# A nanobody against a Bacteroidota response regulator

A phenylalanine on a β-strand, flanked by helices rich in polar and charged residues, marked the site on this target, a response regulator from Bacteroidota. Every structure below, and every gain, loss or tie in binding, was computed rather than measured.

Target sequence: MYRNTTAAKTLNCITDIKLIMDKNRIVLLADDDEDDRFIFQEALADVDPSVVFFSSNNGCEALERLGTRGFSPDIIFMDINMPVMNGIECLKKIKESKNYNKIPVIMYSTSGNDDARQECINLGANGFIQKPFSMMKMRDEIKNAMDSLSE

Starting nanobody: EVQLQASGGGLVQAGGSLRLSCAASGRIDSRYTMAWFRQAPGKEREFVTAILLANGSTSYTDSVKGRFTISRDNAKNTVYLEMNSLKPEDTAVYYCATSSNYYGSLELLPSDLQYWGQGTQVTVSS

Backbone model:
Amino acid sequence: MYRNTTAAKTLNCITDIKLIMDKNRIVLLADDDEDDRFIFQEALADVDPSVVFFSSNNGCEALERLGTRGFSPDIIFMDINMPVMNGIECLKKIKESKNYNKIPVIMYSTSGNDDARQECINLGANGFIQKPFSMMKMRDEIKNAMDSLSE
Amino acid sequence: EVQLQASGGGLVQAGGSLRLSCAASGRIDSRYTMAWFRQAPGKEREFVTAILLANGSTSYTDSVKGRFTISRDNAKNTVYLEMNSLKPEDTAVYYCATSSNYYGSLELLPSDLQYWGQGTQVTVSS
Repeated sequence: MYRNTTAAKTLNCITDIKLIMDKNRIVLLADDDEDDRFIFQEALADVDPSVVFFSSNNGCEALERLGTRGFSPDIIFMDINMPVMNGIECLKKIKESKNYNKIPVIMYSTSGNDDARQECINLGANGFIQKPFSMMKMRDEIKNAMDSLSE
Repeated sequence: EVQLQASGGGLVQAGGSLRLSCAASGRIDSRYTMAWFRQAPGKEREFVTAILLANGSTSYTDSVKGRFTISRDNAKNTVYLEMNSLKPEDTAVYYCATSSNYYGSLELLPSDLQYWGQGTQVTVSS
């Protein structure tokens, strides 16, 4: 489940959405677990309700969204364990692409596994966090990551 | 390139206090996390505490919580470690280190840090 800024009835839907996306931070989450996506979205809204949020269920969906005309996220949170294309495979494709390799990617895992952590950083990830088990901790992680990577 | 200079170590009685400083120079900005590690004789370097320069968010290893406080002065590119209620087990060489990668609530490993300062000795006598 994800949330975009809802346009008012009087707005030009396509033009107004592009203006909002151009002015606001854009976050993409790739995570196959519906509960994890929901917790992330709710925590993100608490941190900054102006952020435009998108989610994908796996690496392939994330790459398809990145290929969408006009879509340019400011930060990607990427779960490692996903079906179809896992997060490490997706990270590698993103960082090998001249179109996407500058987008900050924070890897997001249930485990603090040292080998996976080092592998992700070596592939160009900009961080690695362990999935929190509470909304409060999730909010703190999102806020700190956003503050760290802000312009 | 970032250069780090740690200072403030010394000899202190158990229960005493010390303040360490780590001055950073070079290409450092708000993305960086500044951390303190320590290495006791015969042991590996271990994480003590860290602070995110962007917003001052801190983390501590359990054994120092309530006794140690990390703080920052971004105008001076310096972080401080206030060490109170020192115990003989705190005896170690203390190192400051930094990384531009974000690790959240994870305790940092030495391999996570990109730049290291020289150590400063802290000795706590019983």

Numbering is sequential along each chain and follows no antibody scheme. The binder's CDR3 lay against that phenylalanine, target F128, while CDR2 met the helix bearing target N144 and D147. Each design made replacements in the parent, the best binder up to that point.

## Design 1: Y103A

The binder was changed by Y103A, and a large predicted loss of binding followed. The tyrosine had rested against target R117, I121 and F128. The alanine variant could not be placed reliably, plausibly because a methyl group covered too little of that surface.

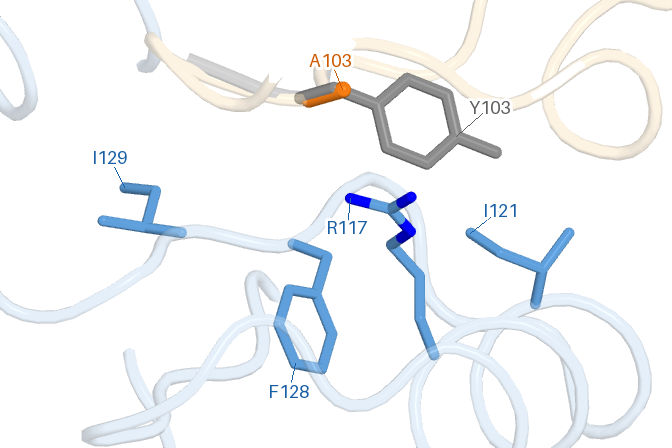
Y103A beside target R117, I121, F128 and I129, with the old side chain gray, the new one orange and target residues blue. Only one of the repeated predictions is pictured each time, with dashes for its possible hydrogen bonds; the text goes by what most predictions agree on, which may be fewer bonds.

## Design 2: Y103D

The model said that Y103D greatly weakened the interface, and it gave no dependable arrangement of the complex. Aspartate removed the ring and would have brought a charge toward nonpolar target I121 and F128, probably a costly exchange.

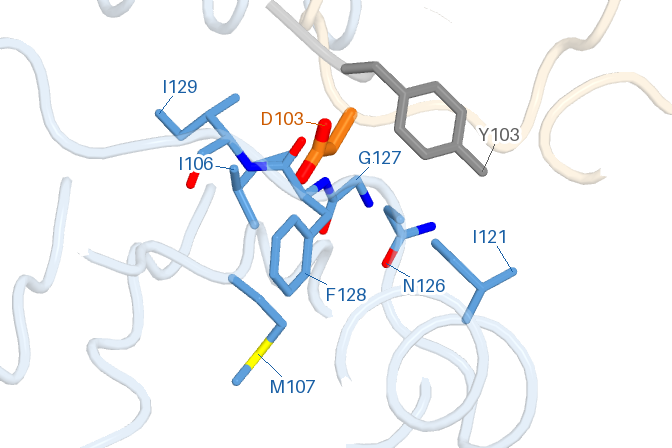
Y103D laid onto the parent's pose, near target I121, N126 and F128.

## Design 3: N55A

With N55A in the binder, predicted affinity fell. The CDR2 asparagine had hydrogen-bonded to target N144 and D147, which an alanine side chain cannot do. That loss was a likely cause, although the variant's position remained uncertain.

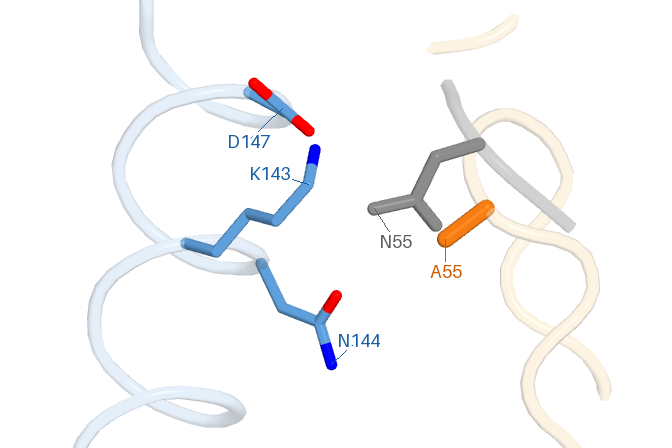
N55A with target K143, N144 and D147.

## Design 4: G104K

G104K, in CDR3, sharply weakened computed binding. Glycine had only grazed target I129 and E141, and no trustworthy pose emerged with lysine. The loop may have lacked room for a long side chain, or needed glycine's backbone freedom.

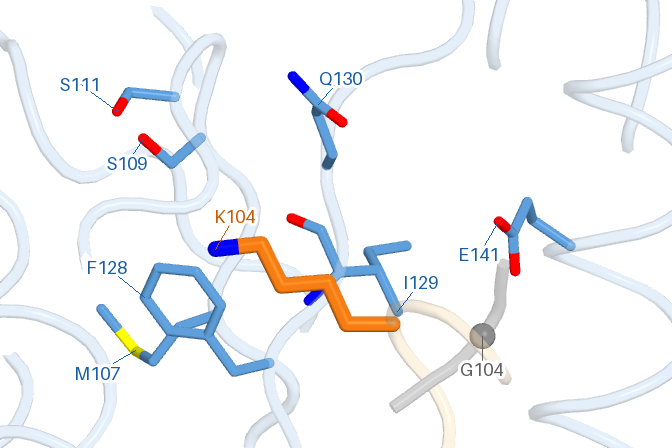
G104K laid onto the parent's pose, near target F128, I129 and E141.

## Design 5: N55K/S57F

When N55K/S57F was introduced, predicted binding became much weaker. Both original residues had hydrogen-bonded to target N144, and N55 also to target D147. Bulkier groups may have disrupted this polar patch, but the complex was too uncertain to inspect, and neither replacement could be blamed alone.

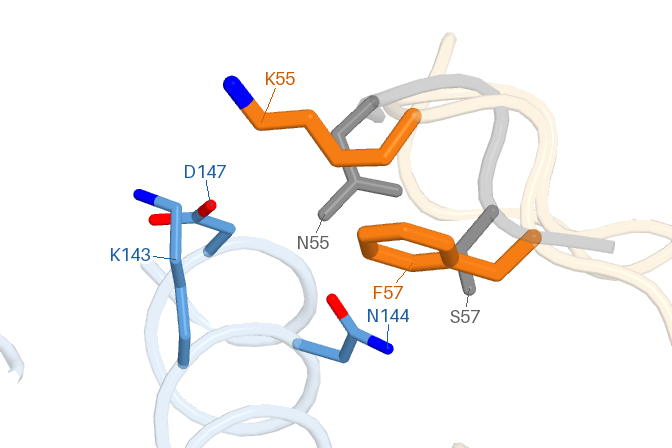
N55K/S57F with target K143, N144 and D147.

## Design 6: A54R/N101I

The modelled complex suggested that A54R/N101I loosened binding. Alanine had touched target D147; arginine kept that contact, reached S150, and hydrogen-bonded to the target backbone at D147, S150 and E151. Isoleucine lay against target I121 and N126, as asparagine had. Elsewhere, binder Y102 gained contact with target S148, and binder S111 lost its hydrogen bond to target Q118. These mostly added contacts did not explain the decline.

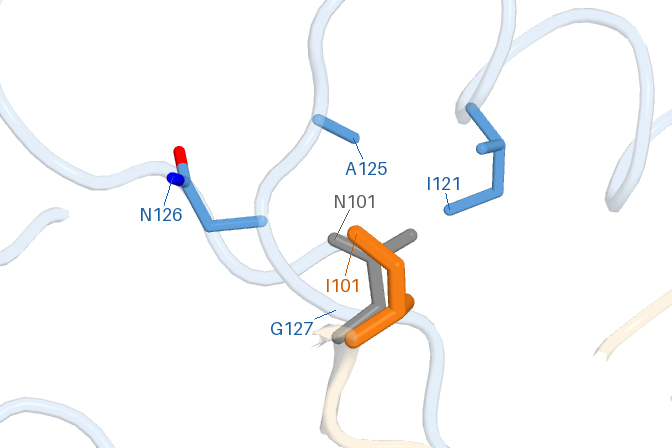
N101I with target I121, A125, N126 and G127.

## Design 7: L109Y

The replacement L109Y brought a predicted improvement in binding. Tyrosine met the same target residues as leucine, D114 and R117, while binder D112 came close to the like charge of target D114. The contacts offered no clear explanation, though an aromatic ring with a hydroxyl may suit this charged surface better than leucine. L109Y was carried forward.

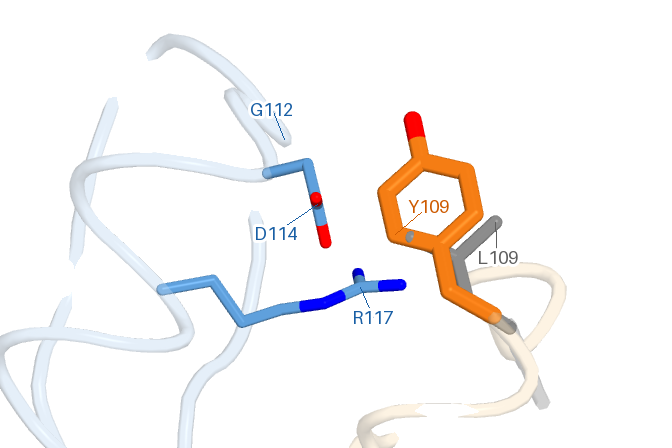
L109Y with target G112, D114 and R117.

## Design 8: N55T

According to the model, N55T weakened the interface relative to the new parent. Threonine touched target N144 and D147 and kept the hydrogen bond to N144, but lost the one to D147. Binder A54 also lost contact with that aspartate. The shorter, branched side chain apparently could not bridge the pair as asparagine had.

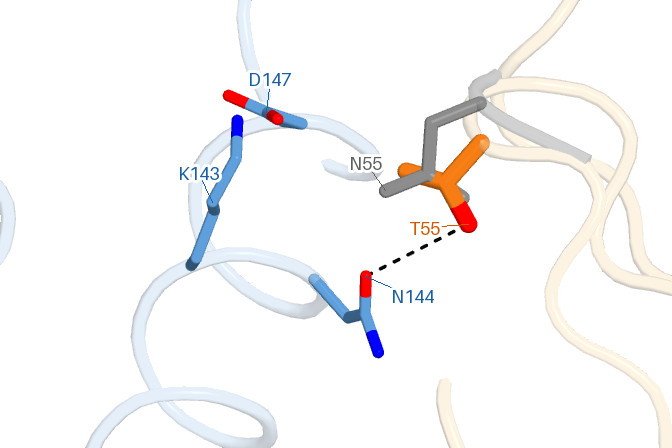
N55T with target K143, N144 and D147.

## Design 9: R31K

When R31K was put into the binder, predicted affinity held about level. In CDR1, arginine had made a backbone hydrogen bond to target S148, whereas lysine only brushed that residue. The bond seemed to matter little, and the parent kept R31.

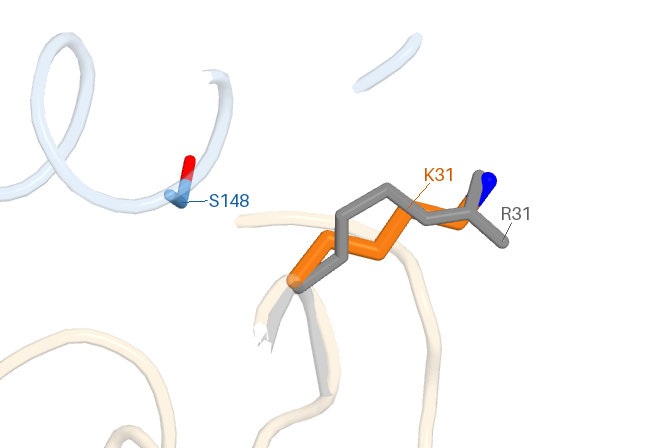
R31K with target S148.

## Design 10: S57T

S57T, in CDR2, strengthened computed binding. Threonine preserved serine's hydrogen bond to target N144 and added packing against it, presumably through the extra methyl group. Binder G104 also gained a backbone-to-backbone hydrogen bond with target F128, while binder L52 lost contact with target S148, and binder L106 with target R117 and F128. The benefit may therefore have been partly indirect. S57T joined L109Y in the parent.

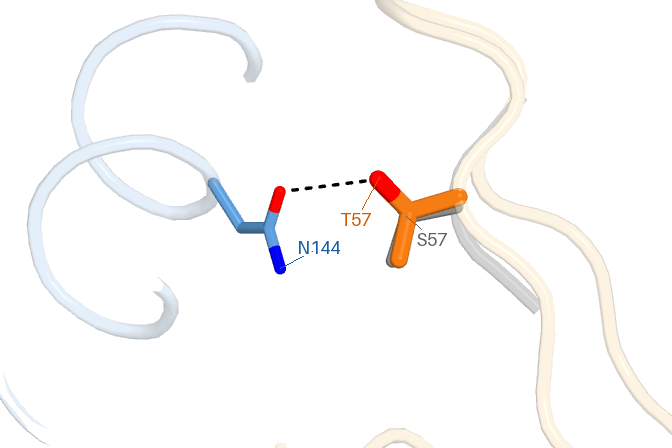
S57T with target N144.

## Design 11: N55Y

The parent was changed by N55Y, and predicted binding suffered severely. Asparagine had bridged target N144 and D147, and the tyrosine variant found no convincing placement. Together with alanine and threonine, this suggested that the position needed both the size and the hydrogen-bonding geometry of asparagine.

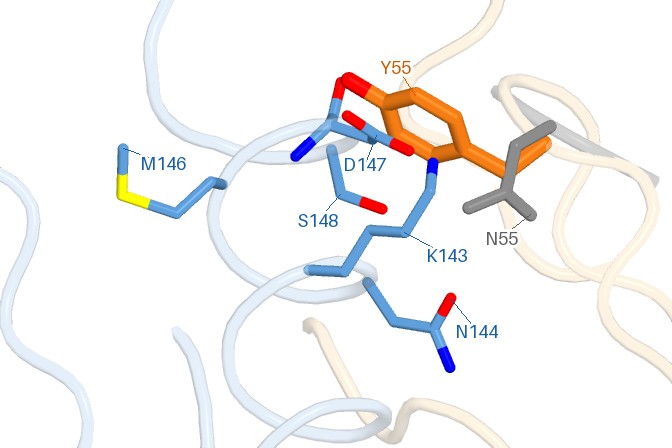
N55Y laid onto the parent's pose, near target N144, D147 and S148.

## Design 12: S100L

The model indicated that S100L greatly weakened the interface. Serine had made no consistent contact with the target, and the leucine variant could not be positioned with confidence, so contacts did not explain the result. One possibility was that a small, polar residue here supported the shape of CDR3.

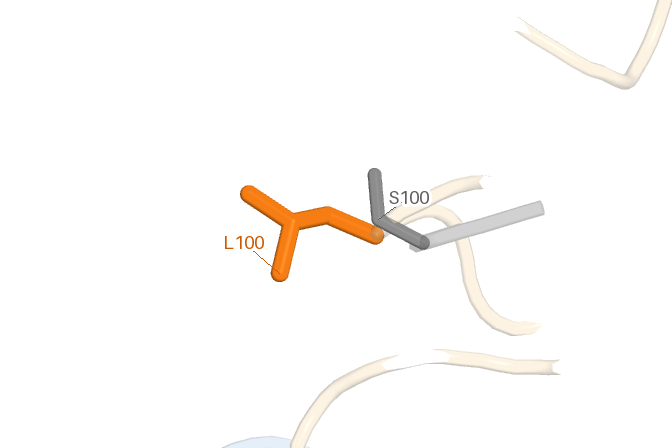
S100L, with no target residue close enough to be drawn.

## Design 13: G104F

With G104F in the binder, expected affinity fell steeply. Glycine's backbone bond with target F128 disappeared, the new ring met target I121, and the binder shifted. Binder Y102 gained contact with target I121 and N126, and binder Y103 paired its backbone with N126. Meanwhile, binder N55, T57 and N101 lost packing against target D147, N144 and N126, respectively. As with lysine, a large side chain seemed incompatible with the loop's original seat.

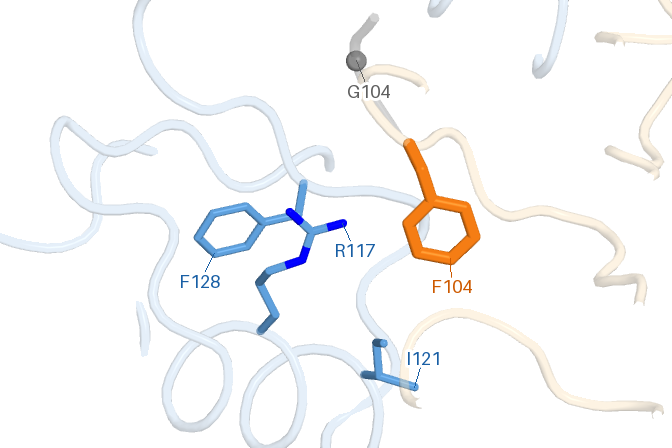
G104F with target R117, I121 and F128, the old binder laid onto the new pose.

## Design 14: N101L/Y103F

When N101L/Y103F was introduced, predicted binding improved. In the parent, N101 had touched only target N126; leucine also reached I121. Phenylalanine retained tyrosine's contacts with target R117, I121 and F128, suggesting that the hydroxyl was dispensable, and binder R31 gained packing against target S148. A more nonpolar surface facing I121 may have helped, but neither replacement was tested alone. Both were carried forward.

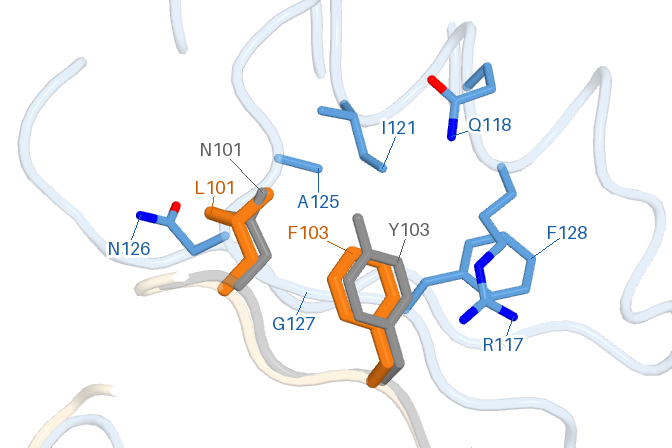
N101L/Y103F with target R117, I121, N126 and F128.

## Design 15: Y102W/F103Y

Modelling suggested that Y102W/F103Y loosened binding drastically, leaving no reliable pose. Binder Y102 had paired its backbone with target N126 and F128, nestled against I129, N144 and A145, and hydrogen-bonded to E141. Binder F103 had covered target R117, I121 and F128, as tyrosine did in earlier parents. Suspicion therefore fell on the larger tryptophan, although its effect was not isolated.

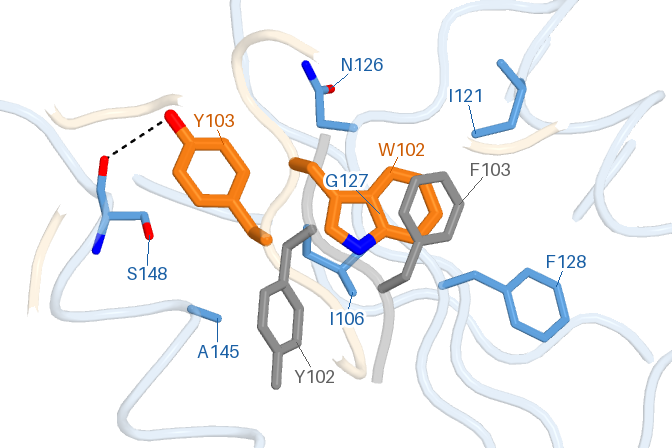
Y102W/F103Y with target I121, N126, F128 and A145.

## The resulting nanobody

The best binder was design 14, carrying S57T/N101L/Y103F/L109Y. It was predicted to bind far better than the starting nanobody, with a confidently modelled interface.

Final sequence: EVQLQASGGGLVQAGGSLRLSCAASGRIDSRYTMAWFRQAPGKEREFVTAILLANGTTSYTDSVKGRFTISRDNAKNTVYLEMNSLKPEDTAVYYCATSSLYFGSLELYPSDLQYWGQGTQVTVSS

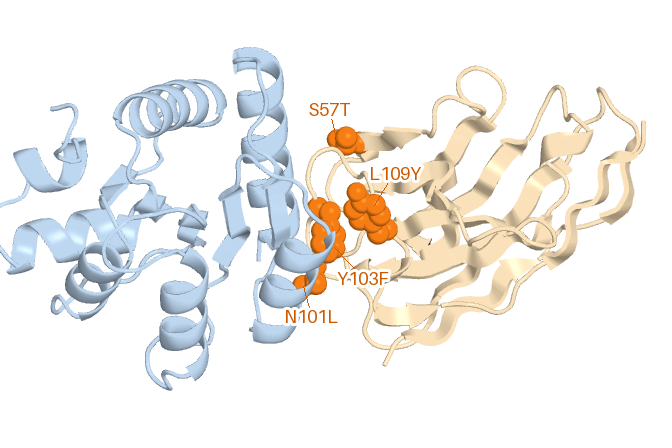
The whole final complex, with the target pale blue, the binder pale orange and side chains that differ from the start as orange spheres.

## What this target wants from a binder

The predictions favored a CDR3 lying close along the target strand, with binder Y102 and G104 bonding to the backbone of target F128. They preferred an aromatic ring at binder position 103, against target R117, I121 and F128, and the best combination paired phenylalanine there with leucine at 101. Tyrosine outperformed leucine at 109, beside target R117. Binder S105 and D112 supplied polar links to target E141 and R117, respectively, but were never varied.

In CDR2, the predictions favored compact polar side chains: asparagine at 55 to bridge target N144 and D147, and threonine at 57 against N144. CDR1 position 31 accepted either arginine or lysine.

They disfavored removing the ring at 103, adding bulk at 100 or 104, and every replacement tried at 55. Arginine at 54, isoleucine at 101, phenylalanine at 57 and tryptophan at 102 appeared only in unfavorable pairs, so their individual costs remained unknown.